Q: The target is a DUF892 family protein from Geobacteraceae, and the first parent is a 63-residue minibinder. Structures and binding verdicts alike are computed, the verdicts from a score on each predicted interface; nothing here is measured.
Target sequence: MANKPIAIYLNDHLAGSVTALQILDSLLKRQTGTTLERALAELRSEIADDRRELEILMARLHIPESSTRKTAAWFSEKLYELKAQVDDPSGQLFLLEALDTLSIGIEGKALLWKALDAAAKSVHALQGMEYDYLIQRAAAQRNLVEKMRLRAARSALANGT
Starting binder sequence: MGFFLKFFIFFILSKLSSQFDGGSSALVRMLKRELREREDDDDEDGEALKSFIRELIRIVESS

Predicted starting complex, target first:
């Protein structure tokens, strides 16, 4: 059961979503009181909703969730430790790199929804999810991340010596 | 572990590697230290994490 391609694929993306939420928790701690706080909180809420949609689908398919929580926590811890080792007093390089990672993860989620939508043509159990809406939501999430990412890039990569 | 997760992790390790003076050797030493710290972590989640770290070490050492 756990070795079937769909179980591997869905669990890979679930692990990605757990990791994305831990990155967002780290960013929210650092951005409390800033102009980015509301956008990051809204993004976190939407990504958590998307993870729940994936979990509901996996339960409907009788696919058990893999043991990924310690791996996601470990990864988040290592990402957090990056900034302790870098001369980044404003935190803008860490913000930029965390948003890089998040942008890649959100695109991976869009690819997940598109793949499931395609497979739903011949796999009845994948039907009934609103893939077009989920794809559009992922695109909007990535656009929001891109705006914050480029803002962080302008601060982190210019005249900071 | 599927291709997407491996690629995502490999991209992140590339960023982490740039933070270590000494490059991939320092990264391997850090990964081995992480594995030793979790030697007694025997539940299903802990075994999965240790297996993941071992795979990362293999990838970095083979590059």
């Amino acid at each position: 059961m756990a070795n079937k391609p769909i179980a591997i694929y869905l669990n890979d993306h679930l692990a990605g979503s757990v990791t994305a939420l831990q990155i967002l928790d780290s960013l929210l701690k650092r951005q409390t009181g800033t102009t980015l706080e509301r956008a990051l909180a809204e993004l976190r809420s939407e990504i958590a909703d998307d993870r729940r949609e994936l979990e509901i689908l996996m339960a409907r398919l009788h696919i058990p969730e893999s043991s990924t929580r310690k791996t996601a926590a470990w990864f988040s811890e290592k990402l957090y430790e990056l900034k302790a080792q870098v001369d980044d007093p404003s935190g803008q390089l860490f913000l930029l790199e965390a948003l890089d990672t998040l942008s890649i993860g959100i695109e991976g989620k869009a690819l997940l929804w598109k793949a499931l939508d395609a497979a739903a043509k011949s796999v009845h159990a994948l039907q009934g999810m609103e893939y077009d809406y989920l794809i559009q939501r992922a695109a909007a999430q990535r656009n929001l991340v891109e705006k914050m990412r480029l803002r962080a890039a302008r601060s982190a990569l210019a005249n900071g010596t | 572990m599927g291709f997407f997760l491996k690629f995502f992790i490999f991209f992140i390790l590339s960023k982490l590697s740039s933070q270590f003076d000494g490059g991939s050797s320092a990264l391997v030493r850090m990964l081995k230290r992480e594995l030793r710290e979790r030697e007694d972590d025997d539940d299903e989640d802990g075994e999965a994490l240790k297996s993941f770290i071992r795979e990362l070490i293999r990838i970095v050492e083979s590059s």

Q: Assume E44K were introduced, at the start of the binder's helix 3. Is binding to the target predicted to drop?

A: No, it's predicted to stay level, and the parent is kept. E44 hydrogen-bonds to the target's S67 and packs against it; K44 hardly reaches it. The binder's A48 picks up packing on S67, which may make up for the loss. Reversing the charge here seems tolerable.

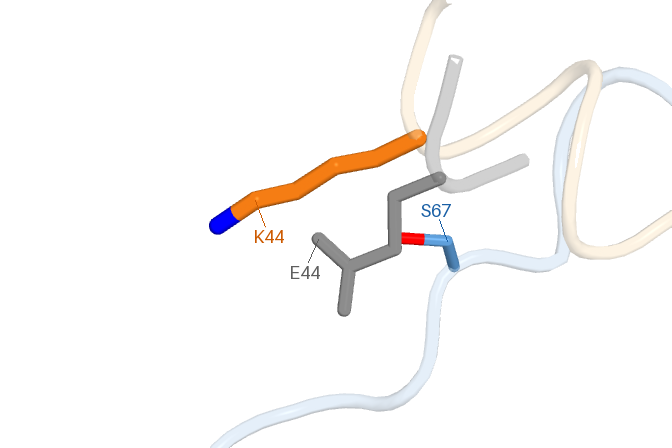
E44K beside the target's S67, with the old side chain in gray, the new one in orange and the target in blue. The close-ups each come from a single predicted structure, whose polar contacts are dashed; the text goes by what most predictions agree on, which may be fewer bonds.

Q: Take L16E/L49I, one mutation in helix 1 and one in helix 3. Is this variant worse at binding than the parent?

A: Yes, it's predicted to be worse, so the parent stays. L16 lies near the target's K78 and L82, while L49 packs on K70, T71 and W74. Neither replacement is placed reliably in the model. A charged E16 probably suits nonpolar L82 poorly, but the two mutations came together, so the blame can't be divided.

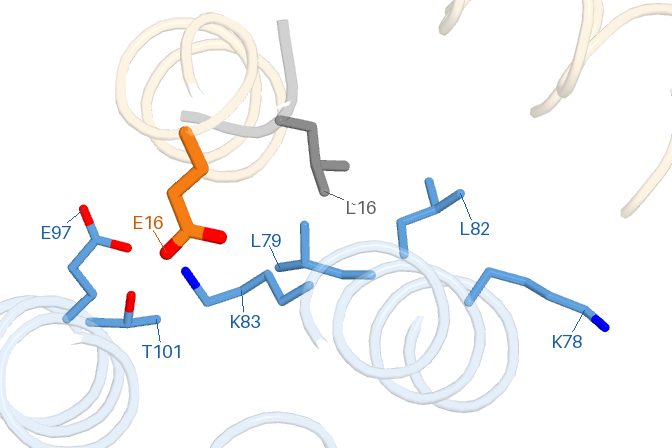
L16E among the target's K78, L79, L82, K83, E97 and T101.

Q: Would the I53L variant, changed in helix 3, be a stronger or a weaker candidate for binding the target?

A: Neither; it's predicted to be equivalent, and I53 stays in the parent. Both I53 and L53 pack on the target's W74. The two side chains are equally nonpolar and the same size, which probably explains the tie. Small packing gains by the binder's K15 on L82 and D41 on K70 don't shift the prediction.

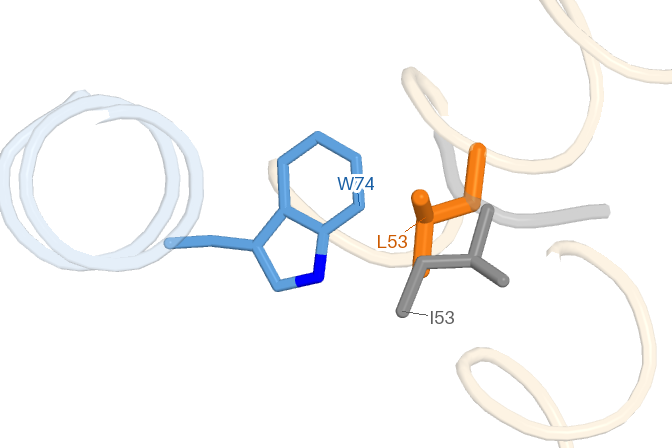
I53L against the target's W74.

Q: Assume I12F/K15Q/Q19R/F52L were introduced together: three mutations along helix 1 and one in helix 3. Is binding predicted to drop?

A: No, it's predicted to rise, and all four carry forward. I12 packs on the target's F75 and T101; F12 covers those plus L79, F94 and A98. K15 has a salt bridge with D100, whereas Q15 hydrogen-bonds to D100 and packs on E97. Q19 packs on L82, but R19 packs on L93 and forms a salt bridge with E97. At position 52, contact with T71 and W74 shrinks. The larger aromatic at 12 and the new charge pair at 19 plausibly help, though nothing here separates the four.

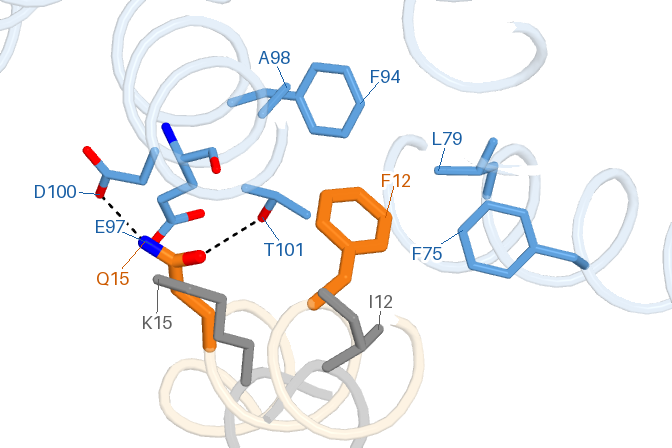
I12F and K15Q near the target's F75, L79, F94, E97, A98, D100 and T101.

Q: Is the I53A variant, at that same helix 3 position, worse at binding than the new parent?

A: Yes, it's predicted to be far worse, and I53 is kept. I53 packs on the target's W74, while the model finds no dependable placement for A53. Alanine is probably too small to fill the space beside that large ring, whereas leucine at this position held level.

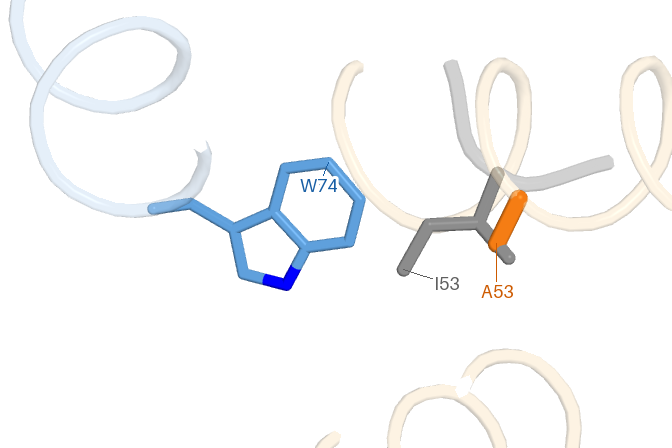
I53A against the target's W74.

Q: Would the F4L variant, near the start of helix 1, be a stronger or a weaker candidate?

A: Weaker, by prediction, so F4 remains. F4 packs on the target's H13, G16 and G108, and its backbone hydrogen-bonds to D12. L4 isn't modelled with confidence in any position, and those contacts go. Leucine is nonpolar too, so the aromatic ring itself seems to matter.

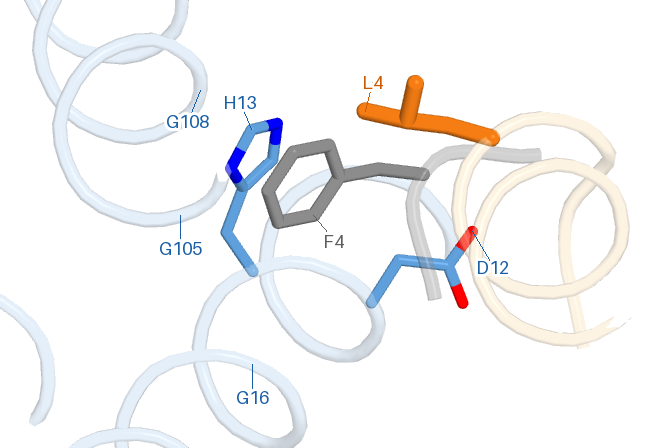
F4L near the target's D12, H13, G16, G105 and G108.

Q: Assume E34D were introduced in helix 2. Is binding to the target predicted to drop?

A: No, it's predicted to rise, and D34 joins the parent. Both side chains hydrogen-bond to the target's W74 and form a salt bridge with K78. E34 also sits close to two like charges, E77 and E81; D34 is close only to E77 and gains packing on W74. The shorter acid probably keeps the useful contacts with less repulsion.

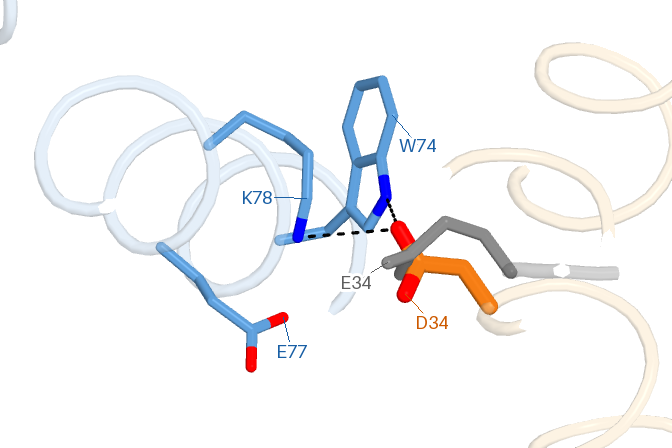
E34D beside the target's W74, E77 and K78.

Q: Is the D45S variant, in helix 3, worse at binding than the parent?

A: No, they're predicted to be comparable, and D45 stays. D45 hydrogen-bonds to the target's S67 and to the backbone of R69 and K70, and packs on S67 and K70. S45 keeps the bonds to S67 and the K70 backbone, along with the packing on K70. Since serine is also polar, it can apparently preserve enough of this network.

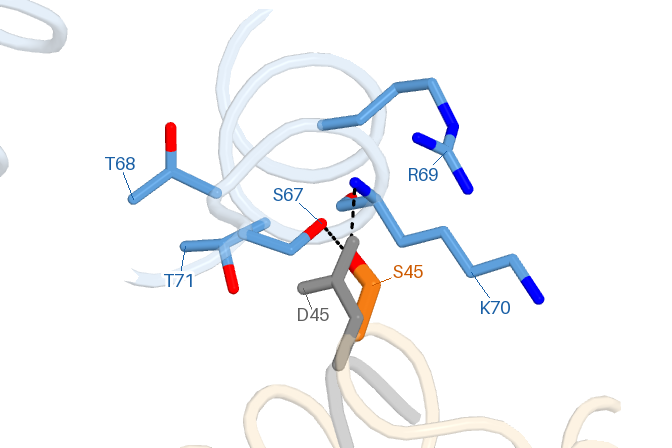
D45S near the target's S67, T68, R69, K70 and T71.

Q: Would the G2A variant, in the loop before helix 1, be stronger or weaker?

A: Neither; it's predicted to be equivalent, and G2 is kept. Both residues only graze the target's D12. One extra methyl group probably changes little at so slight a contact.

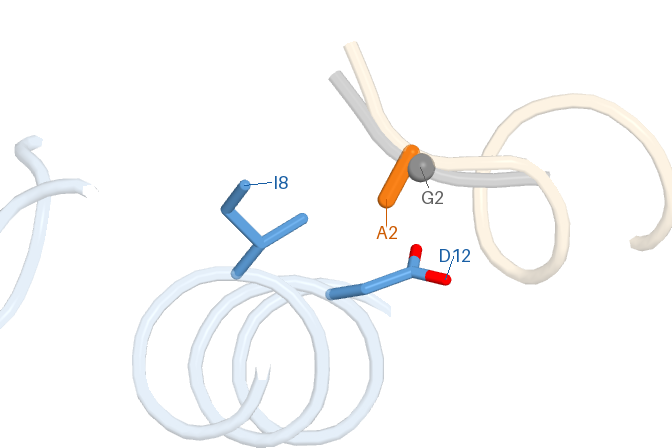
G2A near the target's I8 and D12.

Q: Assume R38H/G46D were introduced, in helices 2 and 3. Is binding predicted to drop?

A: Yes, it's predicted to drop, so neither mutation is kept. R38 forms a salt bridge with the target's E77, and H38 has no lasting contact. D46 gains a salt bridge with K70, but the binder's D41 loses its own to that lysine, and D45 loses its hydrogen bonds to the backbone of R69 and K70. The new acid may simply compete for a lysine already in use. How much each mutation costs is unresolved.

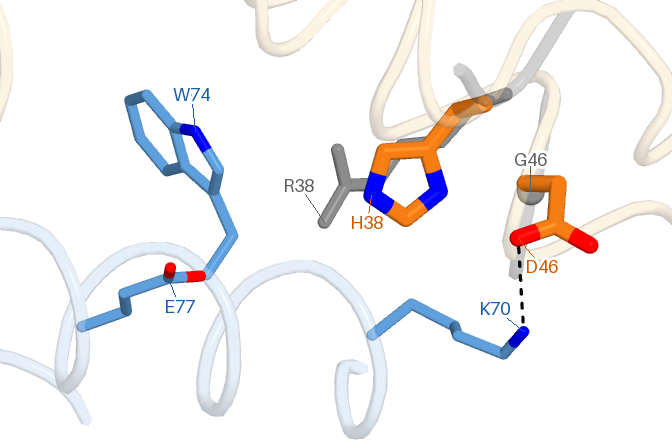
R38H and G46D around the target's K70, W74 and E77.

Q: Is the F4H variant, back at the start of helix 1, worse at binding than the parent?

A: Yes, it's predicted to be far worse, and F4 stays. The packing on the target's H13, G16, G105 and G108 disappears, as do the backbone hydrogen bonds to D12 from positions 4 and 5. The binder's F8 gives up T19 and A20 while gaining I104. Histidine has a ring but is more polar, so this site seems to need a ring that is also greasy.

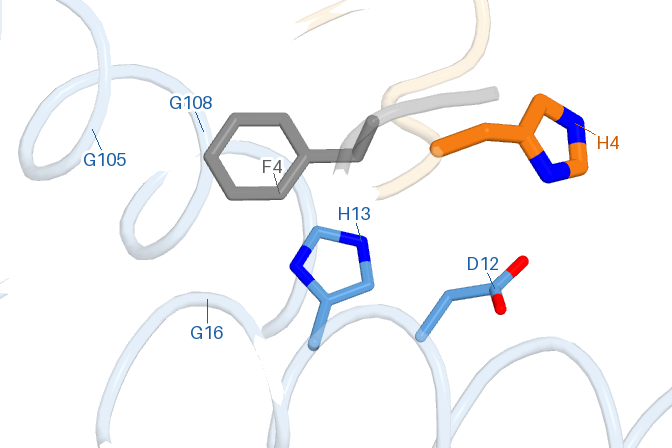
F4H near the target's D12, H13, G16, G105 and G108.

Q: Would the D45L/L56V variant, with both mutations in helix 3, be a stronger or a weaker candidate?

A: Weaker, and by a wide margin in the prediction; the parent is unchanged. L45 still packs on the target's S67 and K70 but loses every hydrogen bond D45 makes. L56 packs on W74, while V56 makes no steady contact. Leucine can't replace the polar bonds, and valine may be too short, but the pair leaves their shares unknown.

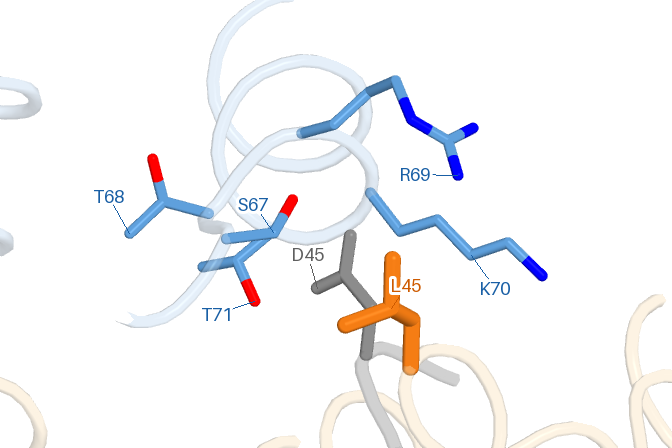
D45L near the target's S67, T68, R69, K70 and T71.

Q: Assume S24H were introduced at the start of helix 2. Is binding predicted to drop?

A: No, it's predicted to rise, and H24 is carried forward. Neither S24 nor H24 has a steady contact with the target, so the contacts don't explain the gain.

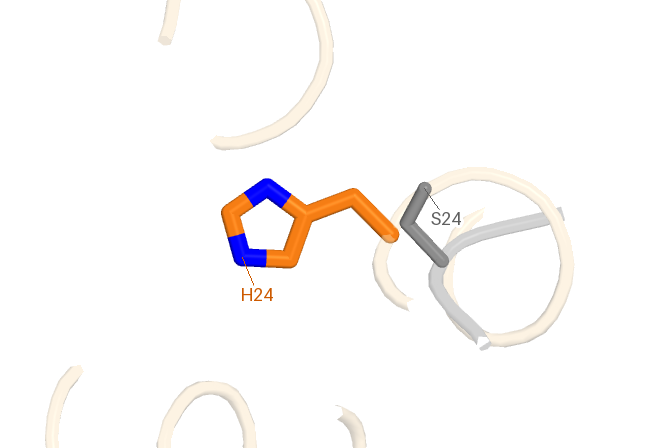
S24H, with no target residue close enough to be drawn.

Q: Is the F11Y/L56E variant, changed in helices 1 and 3, worse at binding than the parent?

A: Yes, it's predicted to be far worse, so both mutations are dropped. F11 packs on the target's D100, T101 and I104; Y11 keeps only I104. L56 again loses its packing on W74, this time to a glutamate with no steady contact. A charged side chain is probably a poor match for that aromatic surface, though the tyrosine may also contribute.

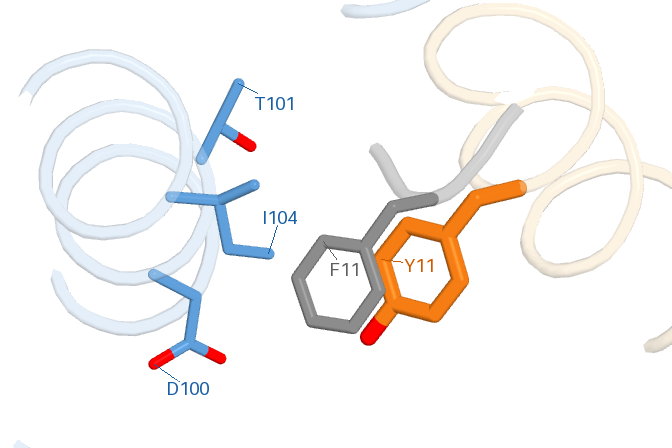
F11Y near the target's D100, T101 and I104.

Q: Would the K6A/M30I variant, with mutations in helices 1 and 2, be stronger or weaker?

A: Stronger, by prediction, and both mutations enter the parent. Position 6 has no steady target contact before or after. M30 and I30 both pack on the target's K78. Nearby, the binder's F12 gains packing on E97, and Q15 swaps its hydrogen bond to D100 for one to the backbone of E97. These shifts may help, but the contacts don't show which mutation matters.

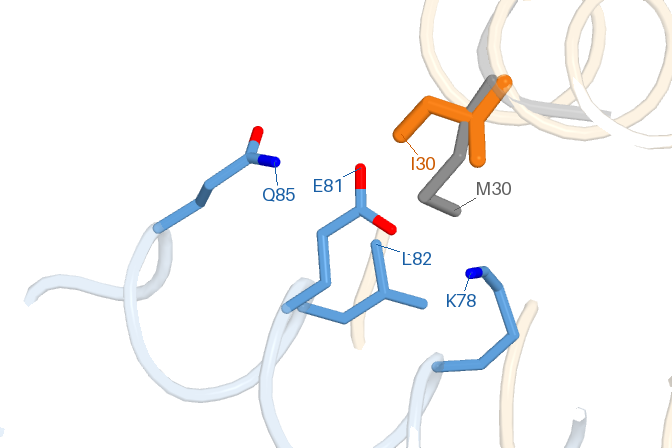
M30I near the target's K78, E81, L82 and Q85.

Q: Assume Q15I/L56A were introduced, in helices 1 and 3. Is binding predicted to drop?

A: Yes, it's predicted to drop sharply, and the parent holds. Q15 packs on the target's E97 and hydrogen-bonds to its backbone and to T101. I15 packs on L82 instead, with no hydrogen bonds. A56 loses the W74 contact that L56 makes. Isoleucine's lack of polar groups and alanine's small size are both plausible causes, not separable here.

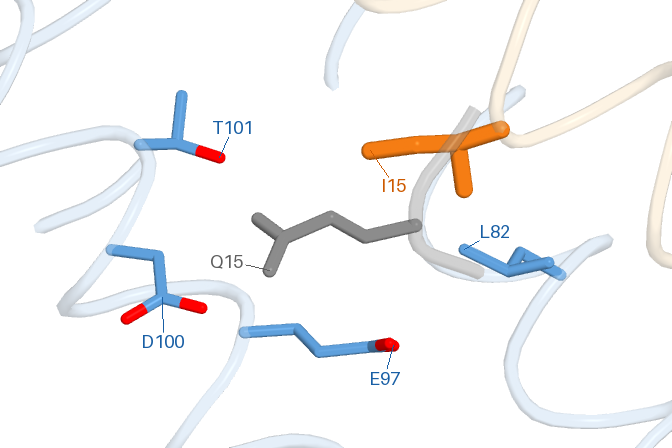
Q15I near the target's L82, E97, D100 and T101.

Q: Is the Q15Y/F20I variant, with mutations in helix 1 and the loop after it, worse than the parent?

A: Yes, it's predicted to be worse, and the parent stays. Y15 packs on the target's E97 and D100 and hydrogen-bonds to D100, but the bonds to T101 and the E97 backbone are gone. F20 packs on L82, Q85 and V86, while I20 reaches only Q85. The smaller side chain at 20 may leave nonpolar surface uncovered, though either mutation could be responsible.

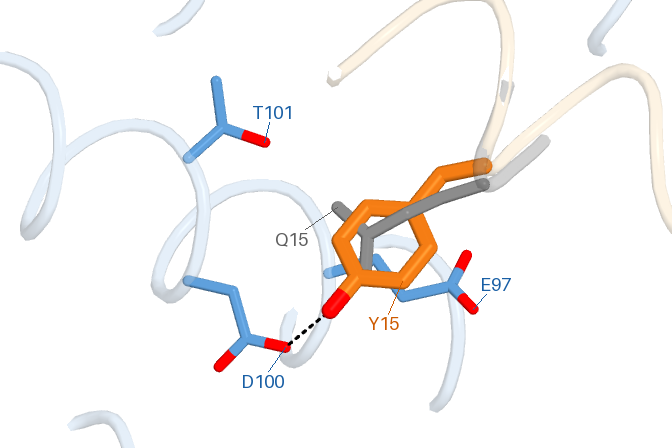
Q15Y near the target's E97, D100 and T101.

Q: Would I53L, tried again in this later parent, make a stronger or a weaker candidate?

A: Neither; it's again predicted to be equivalent, and I53 remains. Both side chains pack on the target's W74. The binder's L13 and D34 gain packing on W74, while I9 loses T19. As before, similar size and polarity probably account for the tie.

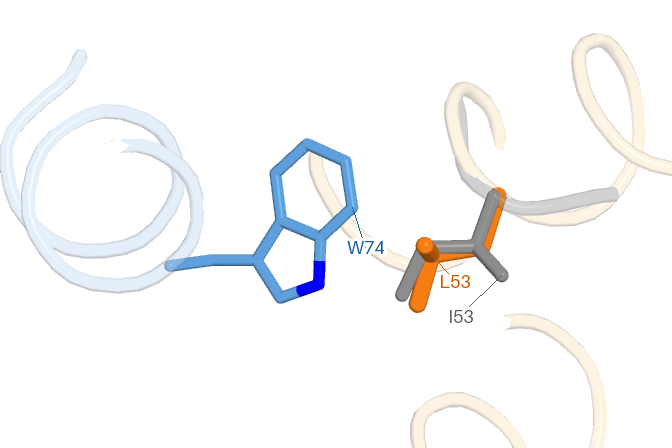
I53L against the target's W74 in the later parent.

Q: Assume F3P/F20M were introduced, at the start of helix 1 and in the loop after it. Is binding predicted to drop?

A: No, it's predicted to rise, and both mutations are adopted. F3 makes a backbone hydrogen bond to the target's D12, which P3 loses. M20 packs on L82, Q85 and V86, just as F20 does. Methionine is long and nonpolar, which probably lets it hold that patch, but the contacts don't account for the improvement.

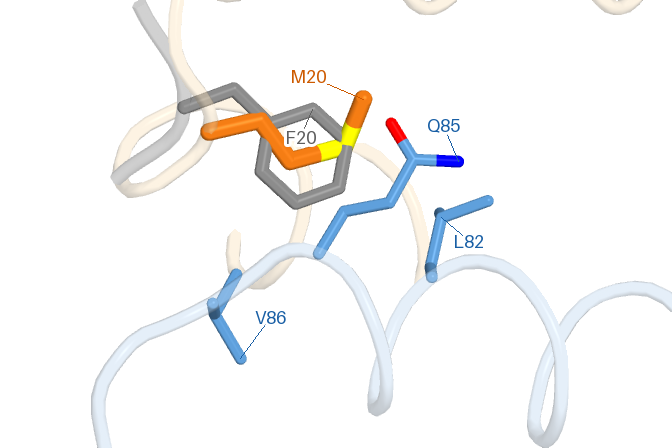
F20M near the target's L82, Q85 and V86.

Q: Which design is the overall best, and how does it compare with the start?

A: It's this last variant, predicted to be far better than the starting design. It carries F3P, K6A, I12F, K15Q, Q19R, F20M, S24H, M30I, E34D and F52L.
Final binder sequence: MGPFLAFFIFFFLSQLSSRMDGGHSALVRILKRDLREREDDDDEDGEALKSLIRELIRIVESS

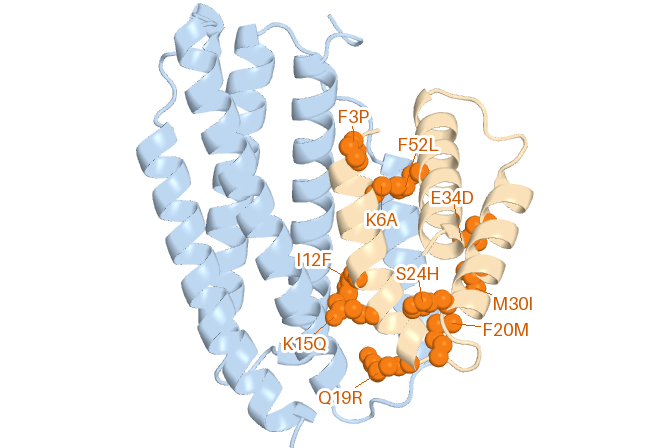
The whole final complex, with the target in pale blue, the binder in pale orange and the side chains that differ from the start as orange spheres.

Q: So what does this target want from a binder?

A: The predictions favor a greasy helix 1 with polar residues at its edge. F4 should stay phenylalanine, since leucine and histidine both lose out. F12 covers a broad nonpolar patch around the target's F75, L79 and F94, and R19 pairs with E97, though both arrived in a group. Q15 looks best left polar and able to hydrogen-bond near E97 and T101; isoleucine and tyrosine there both came in losing pairs.

The target's W74 wants nonpolar side chains of sufficient size. At 53, isoleucine and leucine serve equally, but alanine fails. At 56, leucine is the safe choice: valine, glutamate and alanine all accompany large predicted losses, each alongside another mutation.

Around the target's K70 and K78, acids on the binder help. Aspartate is favored over glutamate at 34, and D41 and D43 both pair with K70. Position 45 should stay polar, as serine matches aspartate while leucine appears in a losing pair. Adding another acid at 46 isn't favored, at least together with the loss of R38.

Avoid shrinking or charging the residues that meet W74, and avoid trading hydrogen bonds for grease at 15 and 45. Positions 2 and 44 look tolerant, and the gain that came with H24 remains unexplained.